# Nanobody replacements against 6-carboxytetrahydropterin synthase

The starting design was a 126-residue nanobody (VHH), modelled with its CDR2 and CDR3 against a patch of helix, strand and loop on bacterial 6-carboxytetrahydropterin synthase. All structures and effects described here came from computational prediction, not measurement. Numbering is sequential along each chain and follows no antibody scheme.

Target: MVFKVYIRFVVGSDGQSPREMHGPFTEVEYLREQGLLAPYEEDIVSDIFAKFNQELPCPPWSSSHWPDDAISWFKVTAQYFVSEMYNLVALLNEHGIQVRVLKCDKLFKIFYEDEFQVVALDKRF

Starting design: EVQLVESGGGLVQAGDSLRLSCTASGRTSNMDAMAWFRQAPGKEREFVSVILKLLDVTDYADSVRGRFSISADSAKNTVYLQMNSLKPEDTAVYYCAVVDPRKLTTNIGDEAILHWGQGTQVTVSS

Predicted complex (target, then binder):
Amino acid sequence: MVFKVYIRFVVGSDGQSPREMHGPFTEVEYLREQGLLAPYEEDIVSDIFAKFNQELPCPPWSSSHWPDDAISWFKVTAQYFVSEMYNLVALLNEHGIQVRVLKCDKLFKIFYEDEFQVVALDKRF
Amino acid sequence: EVQLVESGGGLVQAGDSLRLSCTASGRTSNMDAMAWFRQAPGKEREFVSVILKLLDVTDYADSVRGRFSISADSAKNTVYLQMNSLKPEDTAVYYCAVVDPRKLTTNIGDEAILHWGQGTQVTVSS
């Protein structure tokens, strides 16, 4: 049995390029910088960010030669991280910010892969 | 603690359909990844199907793909296995299971299971 589904969480309009659509982390940081998070929301966000910072590897973006439109996707089997992303989605929804969950079963080219994620092109141009 | 109760098993003829249900009770938080396994007499327990409810993603063992369908009703804390075009080789005890999200891999084995149901017998006569 093999799961061949990749997951990406995006905030933004459908007409934007892959790099212009940003993830829930960026949007939550914006709310934090604007002082819009309640104290209990700050606690939730801090806990989630700590989990990701400690347990999710960081792809080597700065030392790579990947195309400009390469982006990261979760593997569907990384359910621990996917479930934490849904907690951020719930928080953003309470602030009127909608998050789309994109599913893809076929990526064109994978440039980086670890246990939880890939950096890849989702389409041939 | 979580308890899983399977129902819907029975004796049917080859070609028939049958729907199994698995209802969870107790503390039902963190029960997103749910699976069905089965064990035929004299054989090891084997994976049948899995659902990731939040993502609405499903997967199946090759032996049942196209014939079986897994679904969930979150309001009822119930997971279903619709079994169509049943064959005698589908005869087994069917178990509902909760999968540990930290241990979910491309090959779900017994070590990844947090909770098992007691099982329900499905017998398919030719």

In the binder's CDR2, V50, L52 and D59 gathered around target F3, with L52 also reaching target Q79. Binder L54 and L55 lay by target Y86, and binder V57 rested on target V76. In CDR3, P101 and L104 met target Q79, while R102 reached target E55 and Y80. The target's M1 touched binder D59, I108 and the framework residue F47.

Mutant 1. For binding to the target, L52Y in CDR2 was predicted to be very harmful compared with the starting design. The leucine had sat against target F3 and Q79, and with tyrosine there the binder could not be placed reliably. The larger, stiffer side chain may not have fitted with the surrounding binder residues as they then stood. The starting design remained the working design.

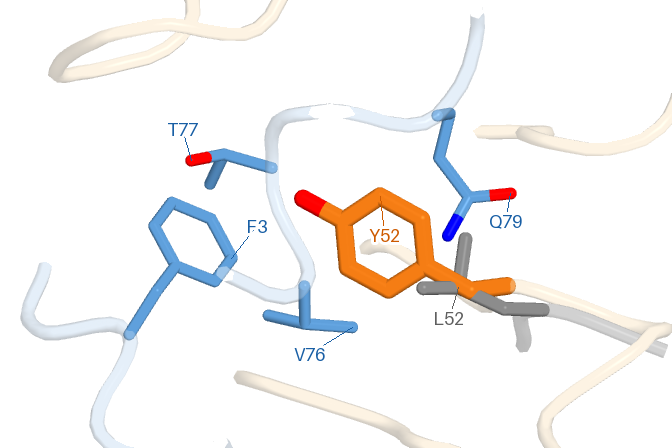
L52Y beside target F3, V76, T77 and Q79, with the old side chain in gray, the new one in orange and target residues in blue. In every panel, a dashed line is a polar contact in that particular model; the discussion ignores those that don't recur across predictions.

Mutant 2. With L55Y in CDR2, the binder was predicted to hold the target far more loosely. The leucine had nestled among target I7, V82 and Y86, with a backbone hydrogen bond to target K103. The mutant gave no dependable pose, possibly because an aromatic ring was too bulky for this hydrophobic spot. Leucine was kept.

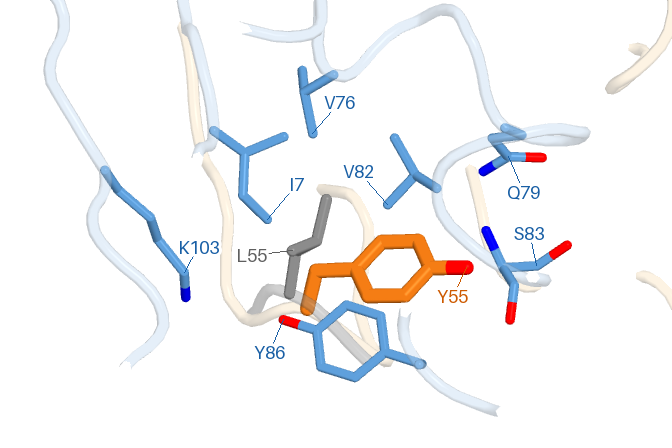
L55Y with target I7, V76, Q79, V82, S83, Y86 and K103.

Mutant 3. Introducing L104V into CDR3 increased the binder's predicted affinity. Where leucine had touched target Q79, valine touched both Q79 and F3, and a backbone-to-backbone hydrogen bond appeared between binder P101 and target Y80. The shorter side chain may have let the loop settle closer to the target helix. L104V was carried into the working design.

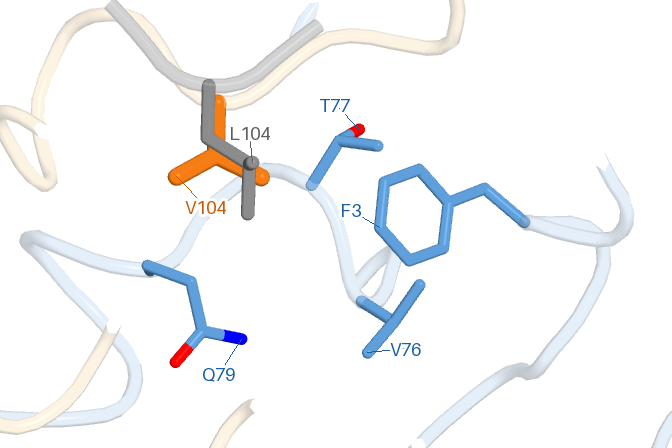
L104V with target F3, V76, T77 and Q79.

Mutant 4. The CDR3 replacement P101A was very harmful to predicted binding. Proline had rested on target Q79 and made the backbone hydrogen bond to target Y80, whereas the alanine mutant had no trustworthy placement. Proline's ring restricts the backbone, so its removal may have cost both a packing surface and the shape of the loop. The replacement was dropped.

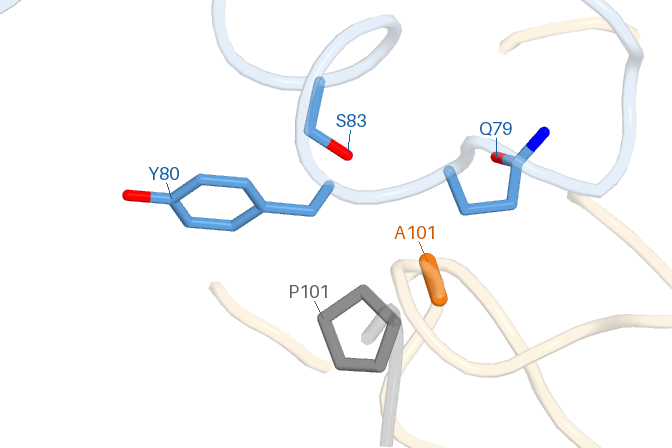
P101A laid onto the working design's pose, with target Q79, Y80 and S83.

Mutant 5. With L54A in CDR2 and I108G in CDR3, the binder was expected to bind far more loosely than the working design. Binder L54 had lain against target Y86 and made a backbone hydrogen bond to it, while binder I108 by then only grazed target M1. The new pose was too uncertain to interpret. Both replacements removed hydrophobic surface, but their effects could not be separated, and neither was kept.

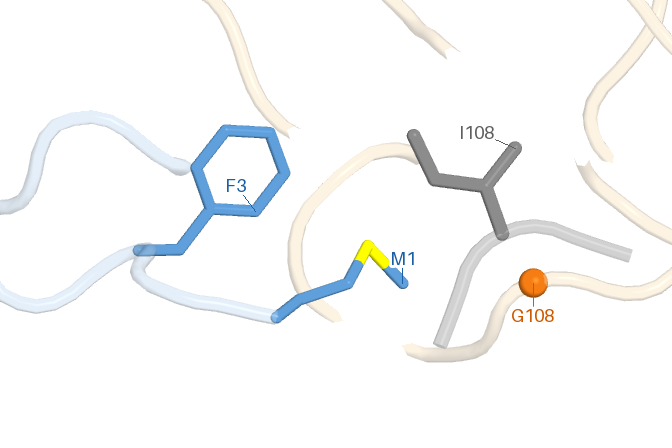
I108G laid onto the working design's pose, with target M1 and F3.

Mutant 6. Introducing P101I into the binder sharply decreased its predicted affinity. No reliable complex emerged to show what became of proline's contacts with target Q79 and Y80. Isoleucine offered more hydrophobic surface than alanine and still failed, suggesting that surface alone could not stand in for proline's geometry. Proline stayed.

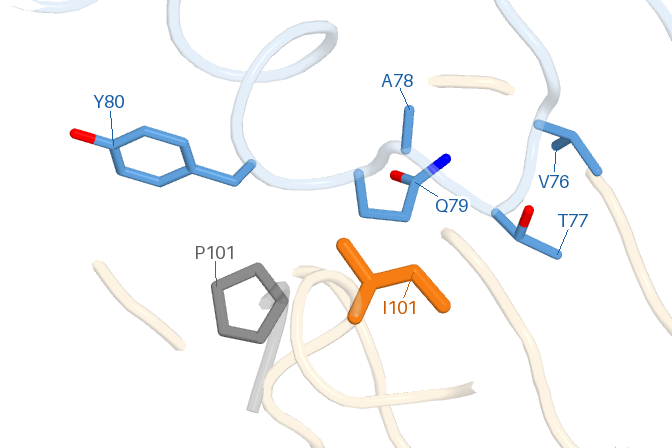
P101I laid onto the working design's pose, with target V76, T77, A78, Q79 and Y80.

Mutant 7. L52Y, now made on the working design carrying V104, was again very harmful to modelled binding. As before, exchanging the leucine that met target F3 and Q79 left the binder without a well-defined position. Binder V104 touched those same target residues, but its smaller size was apparently not enough to accommodate the tyrosine. The working design was unchanged.

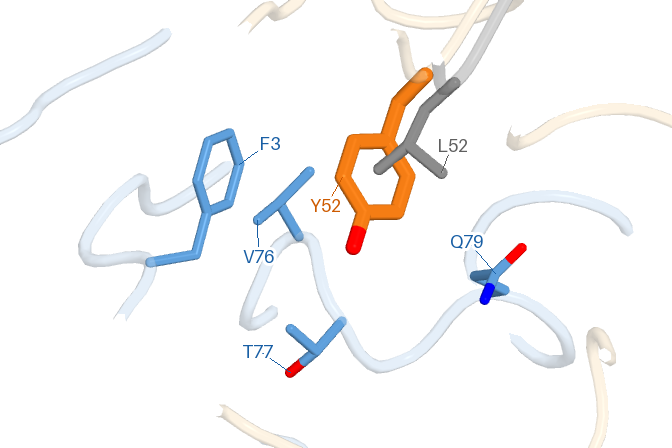
L52Y with target F3, V76, T77 and Q79.

Mutant 8. With L54D in CDR2, the binder was predicted to bind much more loosely. Leucine had provided a nonpolar partner for target Y86, and the aspartate mutant could not be placed with confidence. A short, charged side chain is costly to remove from water and probably made a poor partner for the aromatic ring. Leucine was retained.

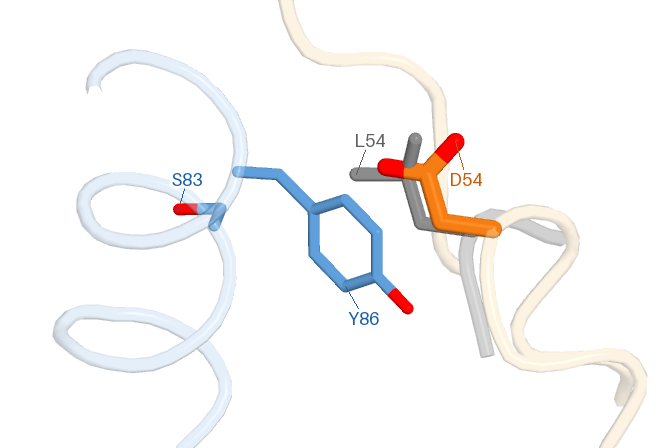
L54D with target S83 and Y86.

Mutant 9. Introducing L54F and V104I together decreased the binder's predicted affinity. Phenylalanine still touched target Y86 and also reached target V89, but the backbone hydrogen bond to Y86 was gone. Isoleucine met target F3 and Q79, as valine had. Elsewhere, binder L55 lost target V82, and binder R102 lost its salt bridge to target E55 and its hydrogen bond to target Y80. The added bulk may have shifted the binder, though neither replacement could be blamed alone. Both were dropped.

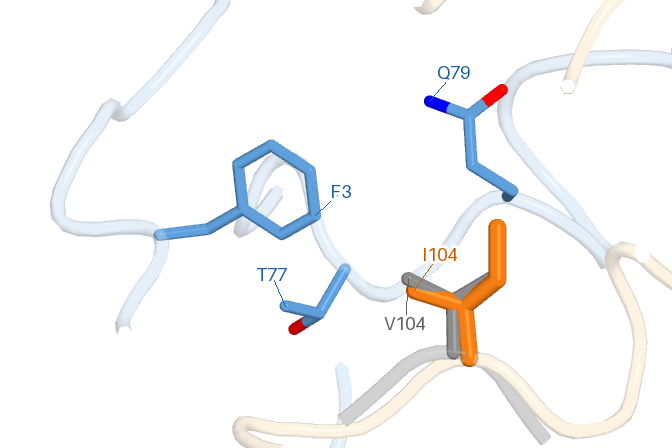
V104I with target F3, T77 and Q79.

Mutant 10. For binding to the target, P101D was predicted to be harmful. Aspartate preserved the contact with target Q79 and the backbone hydrogen bond to target Y80, and also leaned on Y80. Binder L52 and L55 gained contact with target V76, while binder L54 gained target S83 but lost its backbone hydrogen bond to target Y86. That loss, a partly buried charge or a more flexible loop may have outweighed the added packing; the contacts did not settle which. Proline was kept.

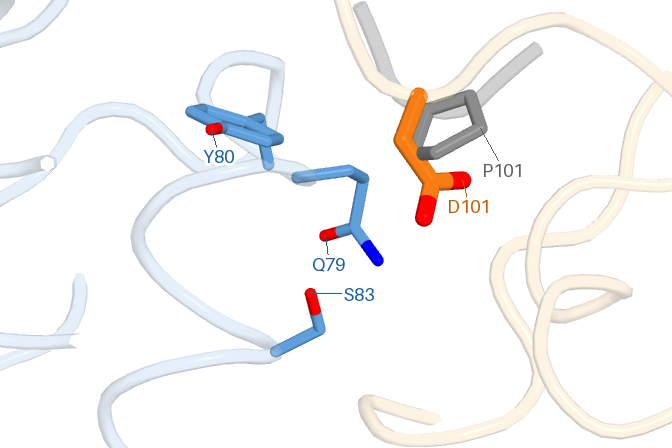
P101D with target Q79, Y80 and S83.

Mutant 11. With L55W, the binder was computed to hold the target far more loosely. Leucine's fit among target I7, V82 and Y86 gave way to an uncertain pose. Together with the tyrosine result at this position, this suggested that the site had little room for a large aromatic side chain. The replacement was discarded.

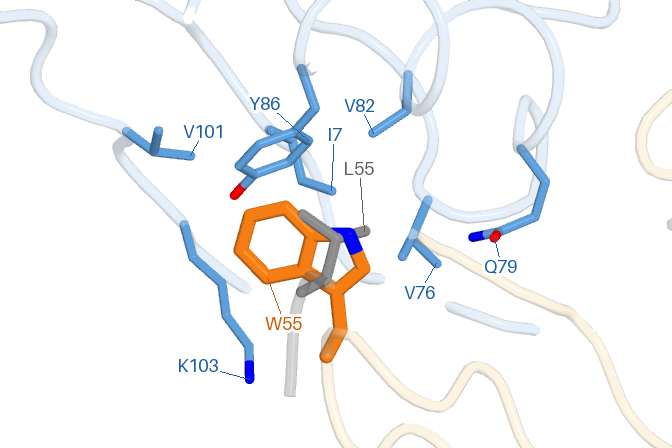
L55W with target I7, V76, Q79, V82, Y86, V101 and K103.

Mutant 12. Introducing A33V into CDR1 increased the binder's predicted affinity. Alanine had made no consistent contact with the target, whereas valine reached target Q79, and binder L54 also gained contact with target S83. The extra methyl groups probably filled a gap beside Q79, which CDR2 and CDR3 already flanked. A33V joined L104V in the working design.

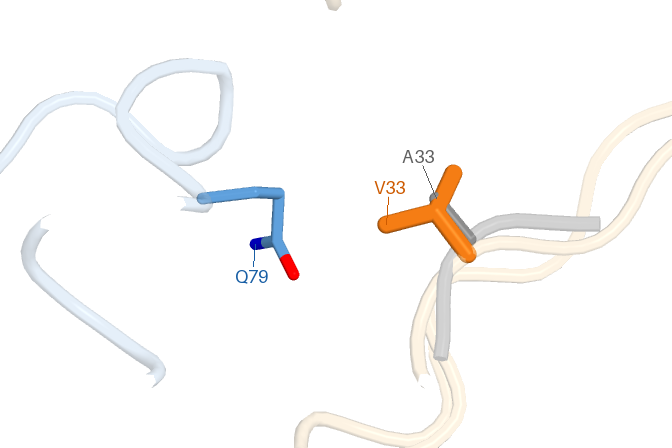
A33V with target Q79.

Mutant 13. P101I, repeated with V33 in place, was again very harmful to predicted binding. In this working design, proline lay against target Q79 and Y80 and kept its backbone hydrogen bond to Y80. Isoleucine once more yielded no credible placement, so the added CDR1 contact did not appear to make up for the change. The working design stood.

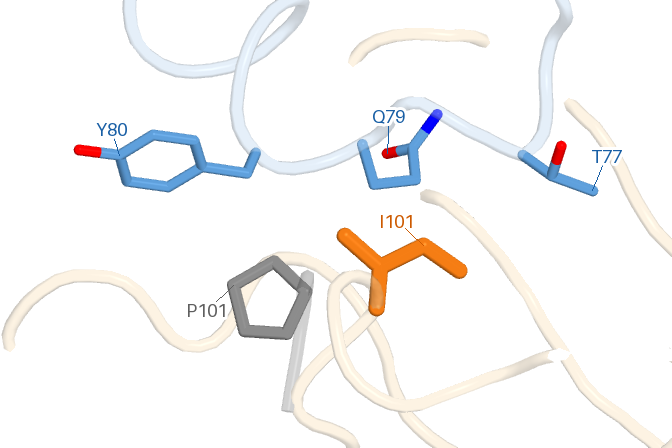
P101I laid onto the working design's pose, with target T77, Q79 and Y80.

Mutant 14. With V33G and R102G, the binder was predicted to bind far more loosely. The pair removed the valine that touched target Q79 and the arginine that formed a salt bridge with target E55 and both hydrogen-bonded to and lay against target Y80. No dependable pose remained. Lost contacts and more flexible loops were both plausible causes, and the share of each replacement was unknown. Neither was carried forward.

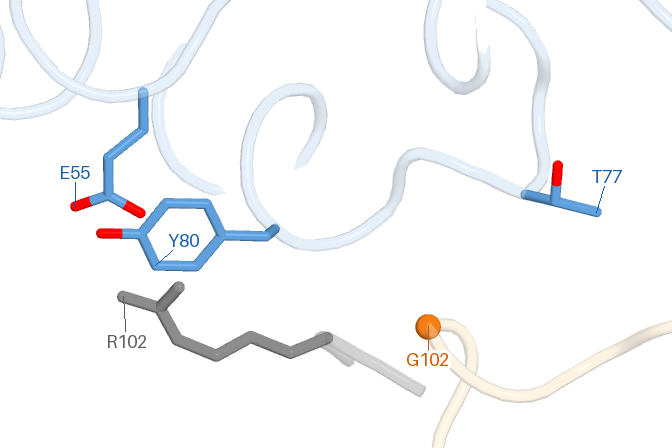
R102G with target E55, T77 and Y80.

Mutant 15. Introducing L52Y and L55V together into CDR2 increased the binder's predicted affinity. Tyrosine kept the contacts with target F3 and Q79 and added target V76. Valine kept target I7 and the backbone hydrogen bond to target K103 but gave up target V82 and Y86, while binder V57 gained target V5. Since L52Y had failed twice alone, the smaller residue at 55 may have let the loop shift to admit the ring. However, binder V33 had been absent from those earlier mutants and L55V was never tried alone, so the credit could not be assigned. Both replacements entered the working design.

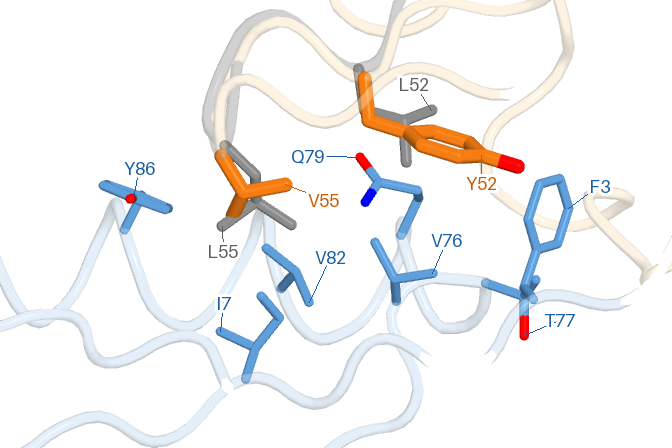
L52Y and L55V with target F3, I7, V76, T77, Q79, V82 and Y86.

Mutant 16. For binding to the target, R102H in CDR3 was predicted to be harmful. Histidine still rested on target Y80 but lost arginine's hydrogen bond to it and the salt bridge with target E55. Being shorter and mostly uncharged at neutral pH, it probably lacked the reach and charge for those interactions. Arginine was kept.

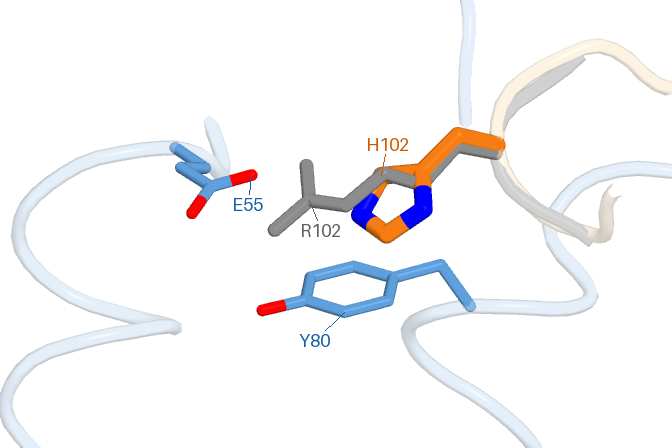
R102H with target E55 and Y80.

The best design overall was mutant 15, carrying A33V, L52Y, L55V and L104V. It was predicted to bind far better than the starting design, and its interface was modelled with confidence.

Final design: EVQLVESGGGLVQAGDSLRLSCTASGRTSNMDVMAWFRQAPGKEREFVSVIYKLVDVTDYADSVRGRFSISADSAKNTVYLQMNSLKPEDTAVYYCAVVDPRKVTTNIGDEAILHWGQGTQVTVSS

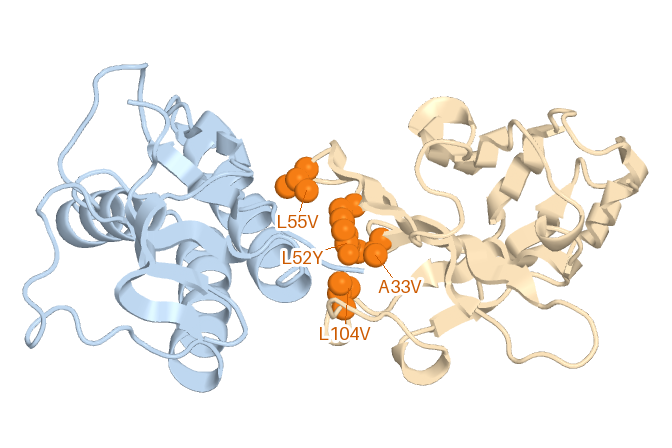
The whole final complex, with the target in pale blue, the binder in pale orange and side chains that differ from the start as orange spheres.

Against this target, the predictions favored a binder that closely surrounded target Q79, using valine at 33, tyrosine at 52, proline at 101 and valine at 104, the last of which also met target T77 in the final model. They favored a long, positively charged arginine at binder 102 for target E55 and Y80, a nonpolar leucine at 54 for target S83 and Y86, and a modest aliphatic side chain at 55 for target I7. Backbone hydrogen bonds to target Y80, Y86 and K103 accompanied this packing, and binder V57 and D59 covered the patch formed by target F3, V5 and V76.

The predictions disfavored large aromatics at binder 55, aspartate at 54, histidine at 102 and every tested substitute for proline at 101. Tyrosine at 52 was favored only in the design that also carried V33 and V55; without them, leucine was the better predicted choice.